# Editing a nanobody against GrpE

The target was the nucleotide exchange factor GrpE from Acidobacteriota.

Target sequence: MSDAGEGLIDAESRIQERMEELERERSERSAGVLTDPEARRAVESLKLARKEFERQLSLTTHELRRRQLTEALAEVDRKLEEAMAKL

Starting nanobody, numbered sequentially rather than by an antibody scheme: QVQLVESGGGLVQAGGSLRLSCAASGYTSSIDSVGWYRQAPGKERELVAGIFLKYDITYYADSVKGRFTISRDNAKNTVYLQMNSLKPEDTAVYYCAADLEIGDDSDYWGQGTQVTVSS

Predicted complex (target, then binder):
């Protein structure tokens, strides 16, 4: 009895979790529609760029490459500030 | 596997403009970034401007900010450097260089194009 009940409860719990996840995803998409969707995409893209550039900077010792990455990170930060102001 | 060819250099009076081109060929899908560098006689090669292609992030040395603009044409695999309000101090051989993803150093350099700004 408890094993069968646990199996059934687990299935319902997974369905409920999935439905809550879908509803959260719909709510997030609605918020994107209510805010500037281009700014939201820019923020996400810039965060990915920042993470990647920081990773590359931690790995390279070549002075010119480090200078490139430092300049790129400064620009990413400037663009992030600009894009986040539009949210 | 990647070849870079610069063009567009020349002689121009101070205050003038030039547009440099860096055309890439070969295995261009692996290029992470393209940078413009310059070297004047007796000086070290220095970074001028560049672009990280995946993220479309451009950057500029302080000495050229507001005067130079980098852009690209993906269909032609070409990166441009628009150089406005040129000064005699901008006189140098200009090089483009491509870095591949996860590289330590730039792997590919163009031959260079001379820019001469007369006062």
């Amino acid at each position: 009895m408890s094993d069968a009940g646990e199996g059934l409860i687990d299935a319902e719990s997974r369905i409920q979790e999935r439905m809550e996840e879908l509803e959260r995803e719909r709510s997030e998409r609605s918020a994107g529609v209510l805010t500037d969707p281009e700014a939201r995409r820019a923020v996400e893209s810039l965060k990915l760029a920042r993470k990647e550039f920081e990773r590359q900077l931690s790995l390279t010792t070549h002075e010119l490459r480090r200078r490139q990455l430092t300049e790129a990170l400064a620009e990413v930060d400037r663009k992030l500030e600009e894009a986040m102001a539009k949210l | 596997q990647v070849q870079l060819v610069e063009s567009g250099g020349g002689l121009v009076q101070a205050g003038g403009s030039l547009r440099l081109s860096c055309a890439a060929s070969g295995y261009t899908s692996s290029i992470d970034s393209v940078g413009w560098y310059r070297q004047a006689p007796g000086k070290e090669r220095e970074l001028v401007a560049g672009i990280f292609l995946k993220y479309d992030i451009t950057y500029y040395a302080d000495s050229v900010k507001g005067r130079f603009t980098i852009s690209r044409d993906n269909a032609k695999n070409t990166v441009y450097l628009q150089m406005n309000s040129l000064k005699p101090e901008d006189t140098a051989v200009y090089y483009c260089a491509a870095d591949l993803e996860i590289g330590d150093d730039s792997d590919y350099w163009g031959q260079g194009t001379q820019v001469t700004v007369s006062s």

Every structure and outcome here is a computational prediction, and none was measured in an assay.

## 1. D32E+G35L+D104R

Let's begin with D32E+G35L+D104R, for which predicted affinity fell sharply from the starting design, our baseline. In that baseline, binder D32 in CDR1 formed a salt bridge with target R65, binder G35 grazed target Q68, and binder D104 in CDR3 had no lasting partner. The candidate could not be placed reliably on the target. Leucine may have been too bulky for the space around a glycine, but we cannot separate that from the other edits.

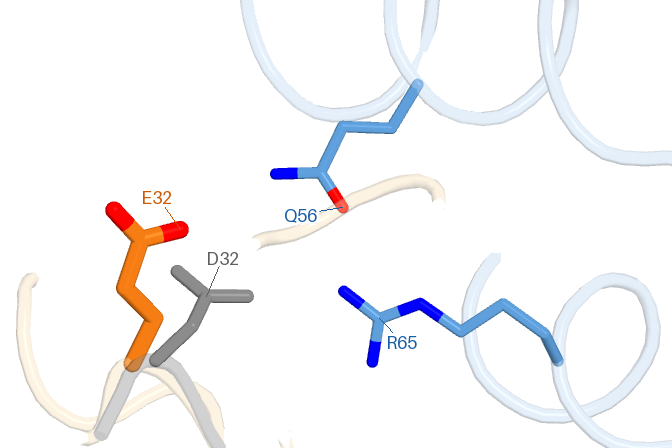
Binder edit D32E near target Q56 and R65, overlaid on the baseline pose, with the old side chain gray, the new one orange and target residues blue. Each close-up shows one of several predicted models, with close polar atoms joined by dashes; only those that persist from model to model count as bonds in the text.

## 2. Y55I+Y59K+D99N

Y55I+Y59K+D99N was predicted to bind far worse. Consider what it replaced. In the binder's CDR2, Y55 had rested against target L48, A49, E52 and F53, while binder Y59 lay along target Q68, E71 and A72, hydrogen bonding to the glutamine. Binder D99 in CDR3 had paired with target R65. Aromatic surface and a complementary charge went together, and no dependable pose emerged to show which mattered.

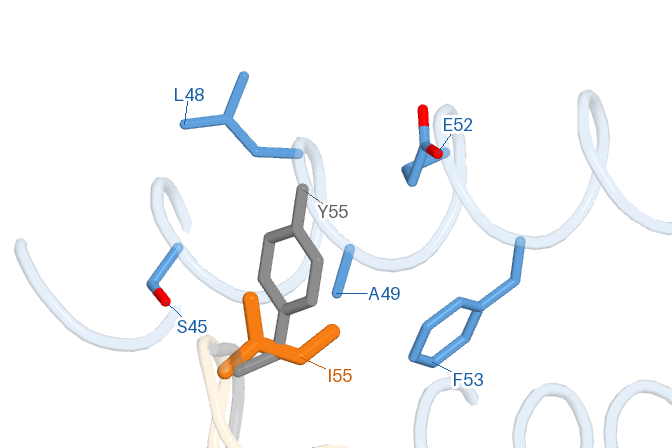
Binder edit Y55I on the baseline pose, beside target L48, A49, E52 and F53.

## 3. D32P+I57G+D104T

With D32P+I57G+D104T, predicted affinity dropped steeply. Binder I57 in CDR2 had nestled among target F53, A72, E75 and V76, a largely hydrophobic helical patch. Glycine offered no side chain to cover it, and proline at binder position 32 removed a charge facing target R65 while constraining the backbone. Either could have hurt, though the new complex was too uncertain to read.

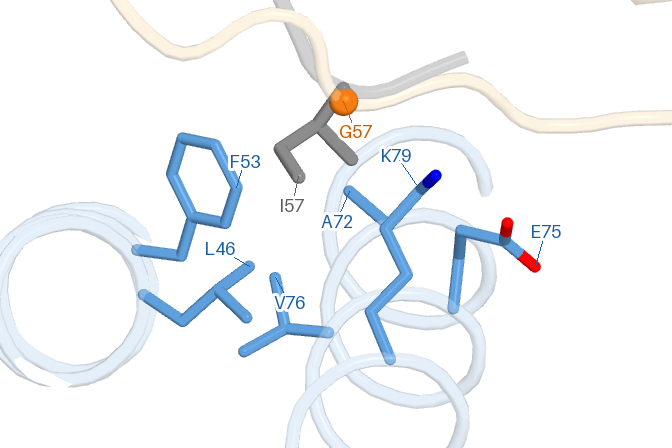
Binder edit I57G on the baseline pose, with target F53, A72, E75 and V76.

## 4. F52L+D99S+I102L

Next came F52L+D99S+I102L, and a large fall in predicted affinity. Binder F52 in CDR2 had sat against target F53, Q68, L69 and A72, spanning two helices. Leucine kept the hydrophobic character but gave up the broad ring. Serine also removed binder D99's charge opposite target R65, while binder I102 in CDR3 had only brushed target R55. There was no trustworthy pose to distinguish these effects.

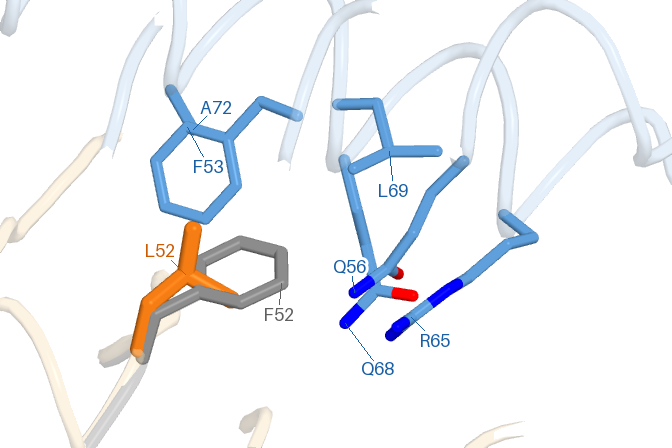
Binder edit F52L on the baseline pose, among target F53, Q68, L69 and A72.

## 5. F52V+D104H

The candidate F52V+D104H was predicted to bind worse. Its placement was uncertain, but notice that binder D104 had no stable contact to lose. That made binder position 52 the likelier cause: a short, branched valine probably could not reach across target F53, L69 and A72 as phenylalanine had.

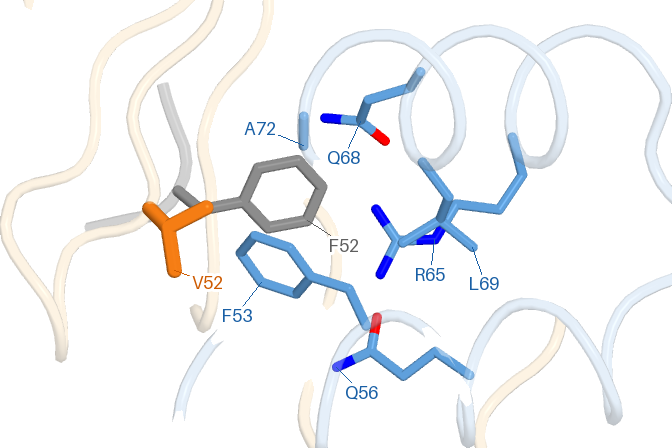
Binder edit F52V with target F53, Q68, L69 and A72.

## 6. F52I+Y55T+I102V

Predicted affinity fell a long way for F52I+Y55T+I102V. The rings of binder F52 and Y55 had both leaned on target F53, and both became smaller, branched side chains. No convincing pose remained. Thinner packing around that target phenylalanine seemed a more plausible explanation than trimming the binder's peripheral I102.

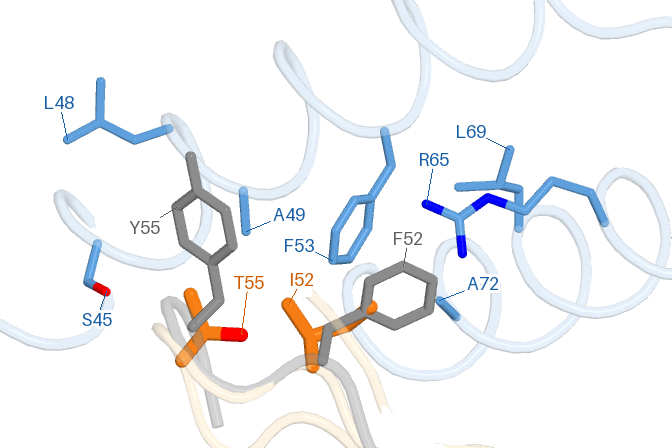
Binder edits F52I+Y55T on the baseline pose, facing target L48, A49, F53, L69 and A72.

## 7. S33E+F52Y+I57L

S33E+F52Y+I57L lowered predicted affinity. The binder shifted, and its CDR1 position 33 traded a hydrogen bond to target R65 for one to Q68. Binder Y52 merely skimmed target E52, and binder L57 held only target F53 and V76. Gone too were binder D32's salt bridge, binder Y55's packing against target E52, and the hydrogen bond from framework Y37 to target Q68. Perhaps the added hydroxyl suited phenylalanine's hydrophobic site poorly, although it was not tested alone.

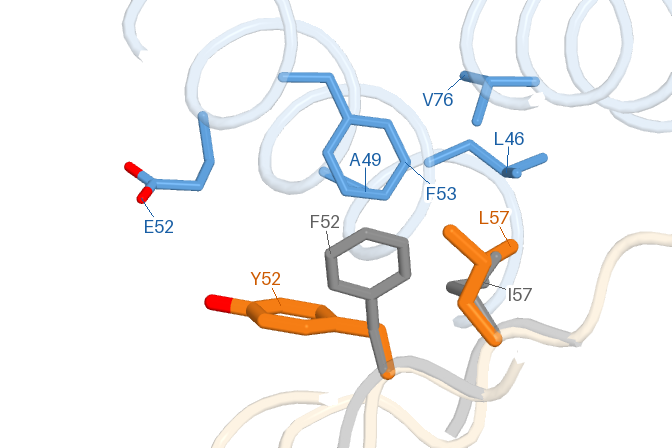
Binder edits I57L+F52Y near target E52, F53 and V76, with the old binder laid onto the new pose.

## 8. S33Q+T58V+I102V

For S33Q+T58V+I102V, the prediction was worse binding. Binder Q33 packed and hydrogen bonded with target Q68, where serine had bonded to target R65. The pose moved, and binder Y59 lost its own bond to that glutamine. Binder position 58 in CDR2 still only grazed target E75, and binder V102 had no lasting contact. These exchanges did not clearly explain the decline.

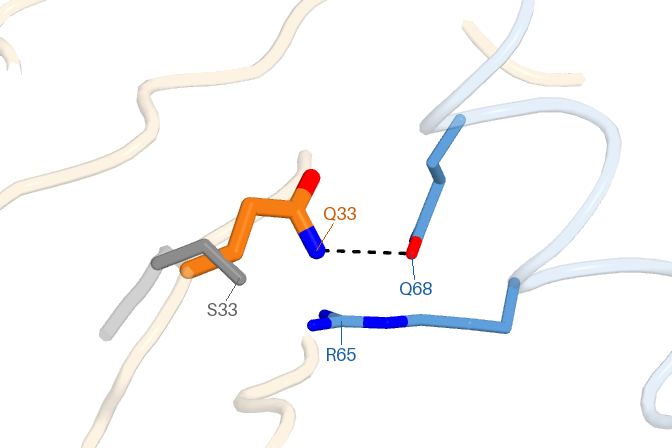
Binder edit S33Q beside target R65 and Q68.

## 9. D32E+S33Q+Y55E

D32E+S33Q+Y55E left predicted affinity about the same, and the baseline stayed. The contacts might have led you to expect otherwise. In a shifted pose, binder positions 32 and 33 lost their bonds to target R65, and binder F52 left target Q68. Binder E55 approached the like-charged target E52, yet still packed against target A49 and F53. Those CDR1 bonds were apparently dispensable in this combination.

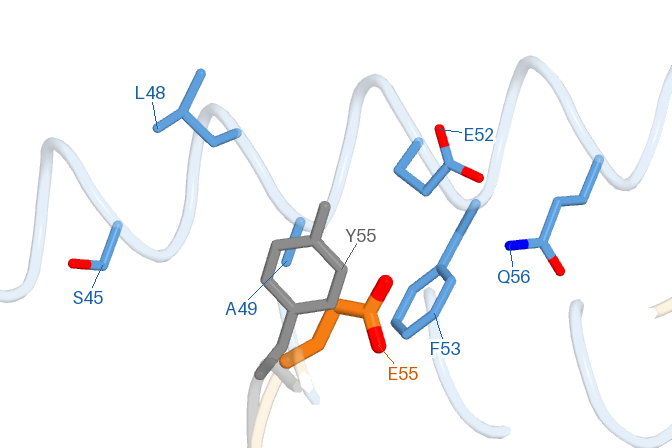
Binder edit Y55E with target L48, A49, E52 and F53.

## 10. F52I+Y55F+D99S

Under F52I+Y55F+D99S, predicted affinity fell. Binder position 55 kept a ring this time, but position 52 lost the one facing target F53 and L69, and binder S99 could not form a salt bridge with target R65. With no reliable pose, we can only note that replacing binder F52 again accompanied a decline.

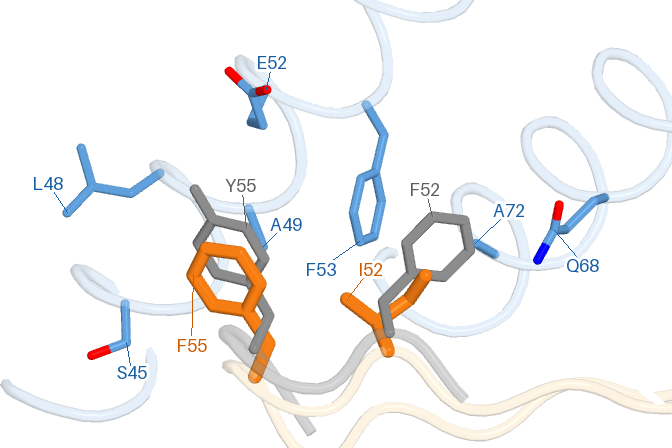
Binder edits Y55F+F52I near target L48, A49, F53, Q68 and A72.

## 11. D32N+T58R

D32N+T58R was predicted to bind about as well as the starting design, which remained the baseline. Neutral binder N32 let go of target R65, while binder R58 stayed at the fringe of target E75. As the pose shifted, binder S33 switched its hydrogen bond from target R65 to Q68, and binder Y37 lost its bond there. Once more, the salt bridge from position 32 looked optional.

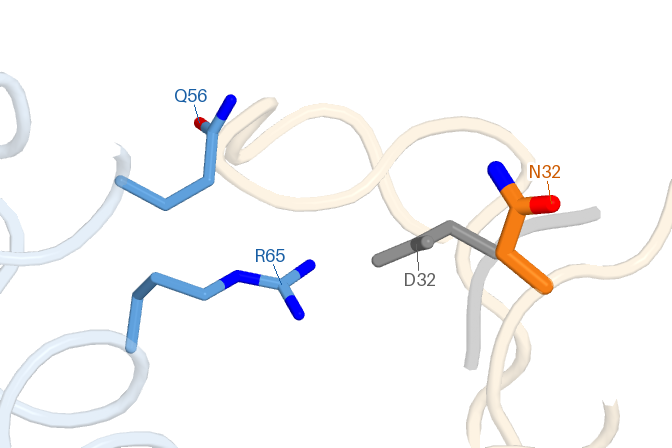
Binder edit D32N beside target Q56 and R65.

## 12. T58K+Y59F+E101R

With T58K+Y59F+E101R, predicted affinity rose, and this candidate became the baseline. Binder F59 gave up tyrosine's hydrogen bond to target Q68 but kept the packing along target Q68, E71 and A72. The pose adjusted, binder S33 gained a bond to target Q68, and framework L47 reached target R67. Binder K58 and R101 only brushed target E75 and Q56, respectively. Dropping the hydroxyl may have allowed a better fit, though added positive charge could also have helped near the target's glutamates.

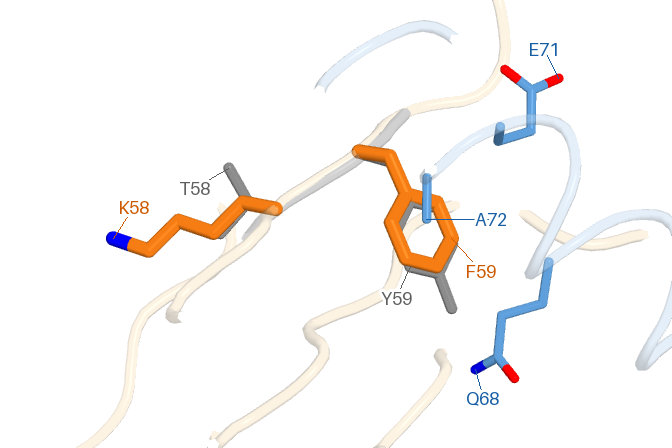
Binder edits Y59F+T58K with target Q68, E71 and A72, the old binder laid onto the new pose.

## 13. S33T+F59Y+D99N

S33T+F59Y+D99N was predicted to bind worse than that new baseline. Binder Y59 recovered its hydrogen bond to target Q68, while binder T33 lost serine's bonds to target R65 and Q68 and simply packed against the latter. Binder N99 exchanged a salt bridge for hydrogen bonds to both. Elsewhere, binder L47 moved from target Q68 to E71, and binder F52 lost contact with target R65. So a restored hydrogen bond was no guarantee of a gain.

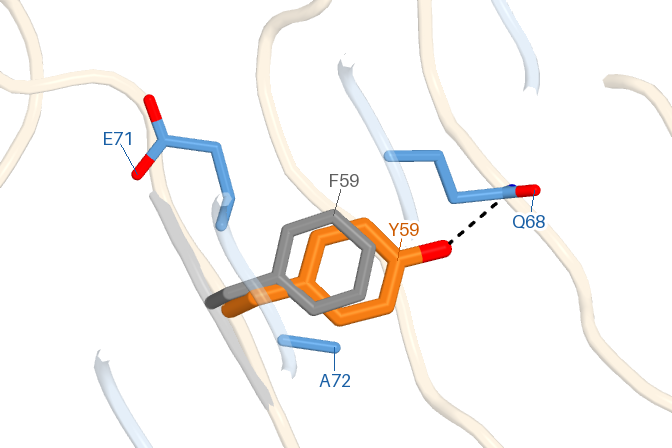
Binder edit F59Y against target Q68, E71 and A72.

## 14. F59M+R101L+I102Y

F59M+R101L+I102Y raised predicted affinity, and all three edits were carried forward. Binder M59 covered target Q68, E71 and A72, just as phenylalanine had, and neither L101 nor Y102 in CDR3 held a steady contact. Flexible methionine may have followed the helix surface more closely, but the contacts themselves did not explain the gain.

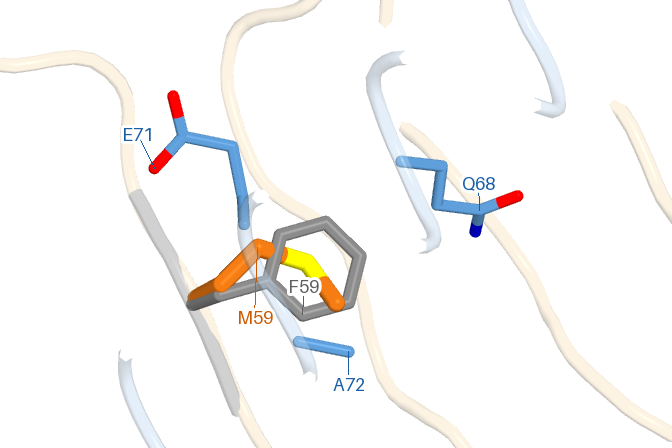
Binder edit F59M against target Q68, E71 and A72.

## 15. Y55W+D99N

The pair Y55W+D99N was predicted to bind better and joined the baseline. Binder W55 lay against target L48, A49 and F53, dropping tyrosine's contact with target E52, and binder I57 gained packing with target K79. Binder N99 stayed against target R65, with a hydrogen bond replacing the salt bridge. The large indole plausibly suited the hydrophobic patch, but neither edit was isolated. Remember that D99N had appeared in two losing candidates: a combination can hide an acceptable edit.

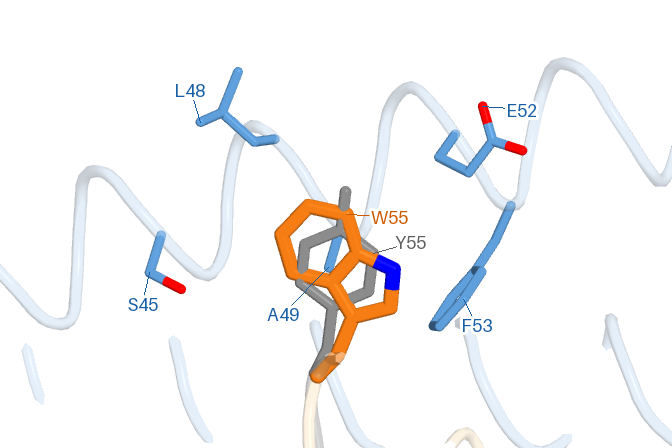
Binder edit Y55W beside target L48, A49, E52 and F53.

## 16. S33G+V34S+D105L

Predicted affinity fell sharply with S33G+V34S+D105L. In the baseline, binder D105 in CDR3 hydrogen bonded to target T60 and packed against T60 and H62 in the loop between the helices. Leucine made only glancing contacts, and binder G33 lost the bond to target R65. New hydrogen bonds to target Q68, from binder Y37 and N99 and a backbone bond involving binder S34, did not compensate. The polar target loop may have favored aspartate.

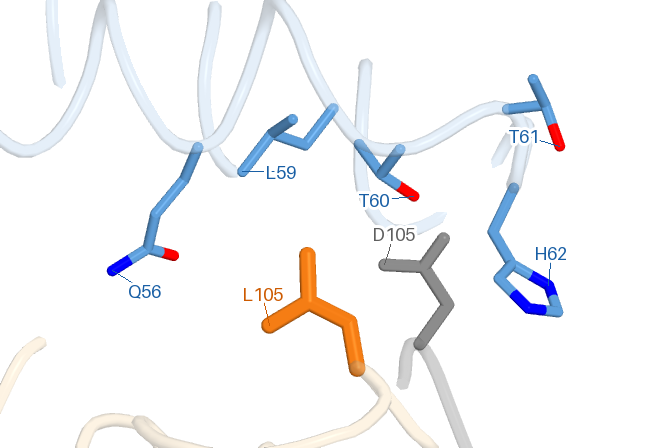
Binder edit D105L near target Q56, L59, T60 and H62.

## 17. D32H+I57S+D105N

D32H+I57S+D105N was predicted to bind much worse. Binder D32 had bonded to target Q56 and R65, and binder I57 had covered target F53, A72, E75, V76 and K79. Small, polar serine was probably a poor substitute on that patch. Binder N105 kept aspartate's shape without its charge, but no credible pose showed whether it could still engage target T60 and H62.

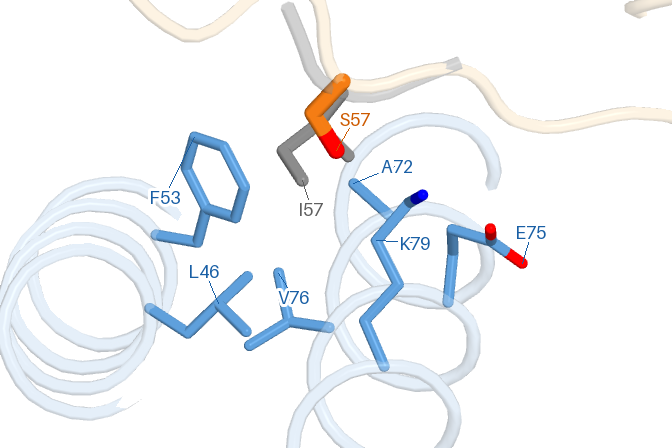
Binder edit I57S on the baseline pose, among target F53, A72, E75, V76 and K79.

## 18. V34S+I57M+D105A

V34S+I57M+D105A brought a large drop in predicted affinity. Binder M57 kept most of isoleucine's partners but lost target A72, and binder M59 lost target Q68. Binder A105 held target H62 through packing and a backbone hydrogen bond, but released target T60. Binder S34 again made a backbone bond with target Q68. Looser packing and a weaker hold on the loop were plausible causes, as was unsettling CDR1 by removing its valine.

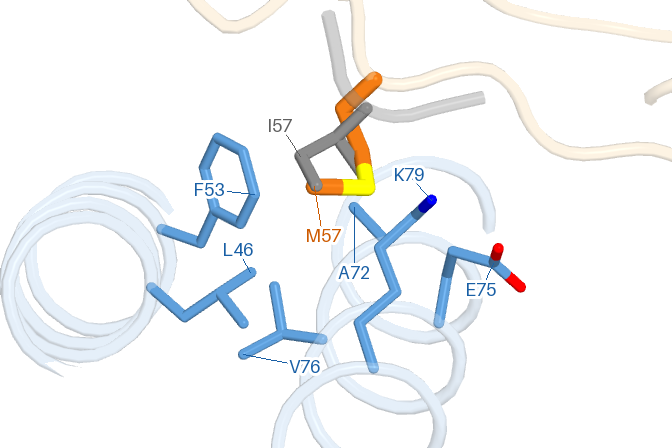
Binder edit I57M with target F53, A72, E75, V76 and K79.

## What the predictions favored

The best design was candidate 15, predicted to bind far better than the start. It carried Y55W+T58K+Y59M+D99N+E101L+I102Y.

Final sequence: QVQLVESGGGLVQAGGSLRLSCAASGYTSSIDSVGWYRQAPGKERELVAGIFLKWDIKMYADSVKGRFTISRDNAKNTVYLQMNSLKPEDTAVYYCAANLLYGDDSDYWGQGTQVTVSS

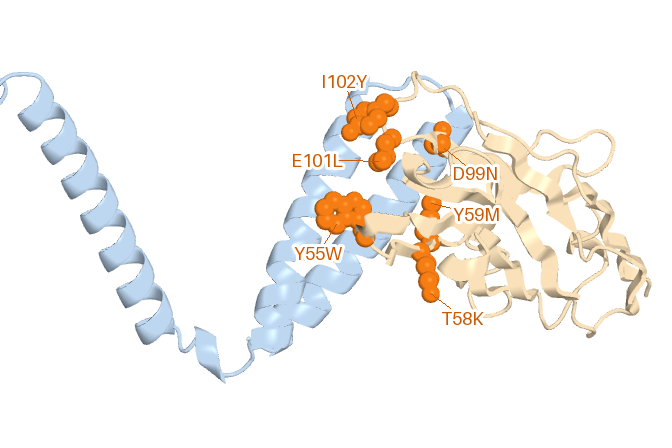
The whole final complex, with the target pale blue, the binder pale orange and side chains that differ from the start as orange spheres.

So what did this target want? Above all, the predictions favored a hydrophobic CDR2 across the helical face around target F53 and A72. On the binder, that meant phenylalanine at 52, a large aromatic such as tryptophan at 55, isoleucine at 57, and a nonpolar side chain such as methionine at 59. Framework Y37, R45 and L47 added packing along target L64, R67 and Q68.

Beside that patch, they favored compact polar side chains: binder S33 and N99 hydrogen bonding to target R65, and binder D105 meeting target T60 and H62. Binder D32 kept its salt bridge, though it appeared replaceable, and the binder's K58, L101 and Y102 came along without clear interface roles.

They disfavored every candidate that replaced binder F52, I57 or D105, put a small branched residue at 55, or put serine at 34. Those edits always came with others, so each preference remains an inference. On the whole, the predictions favored preserving close hydrophobic packing over collecting extra hydrogen bonds to target Q68.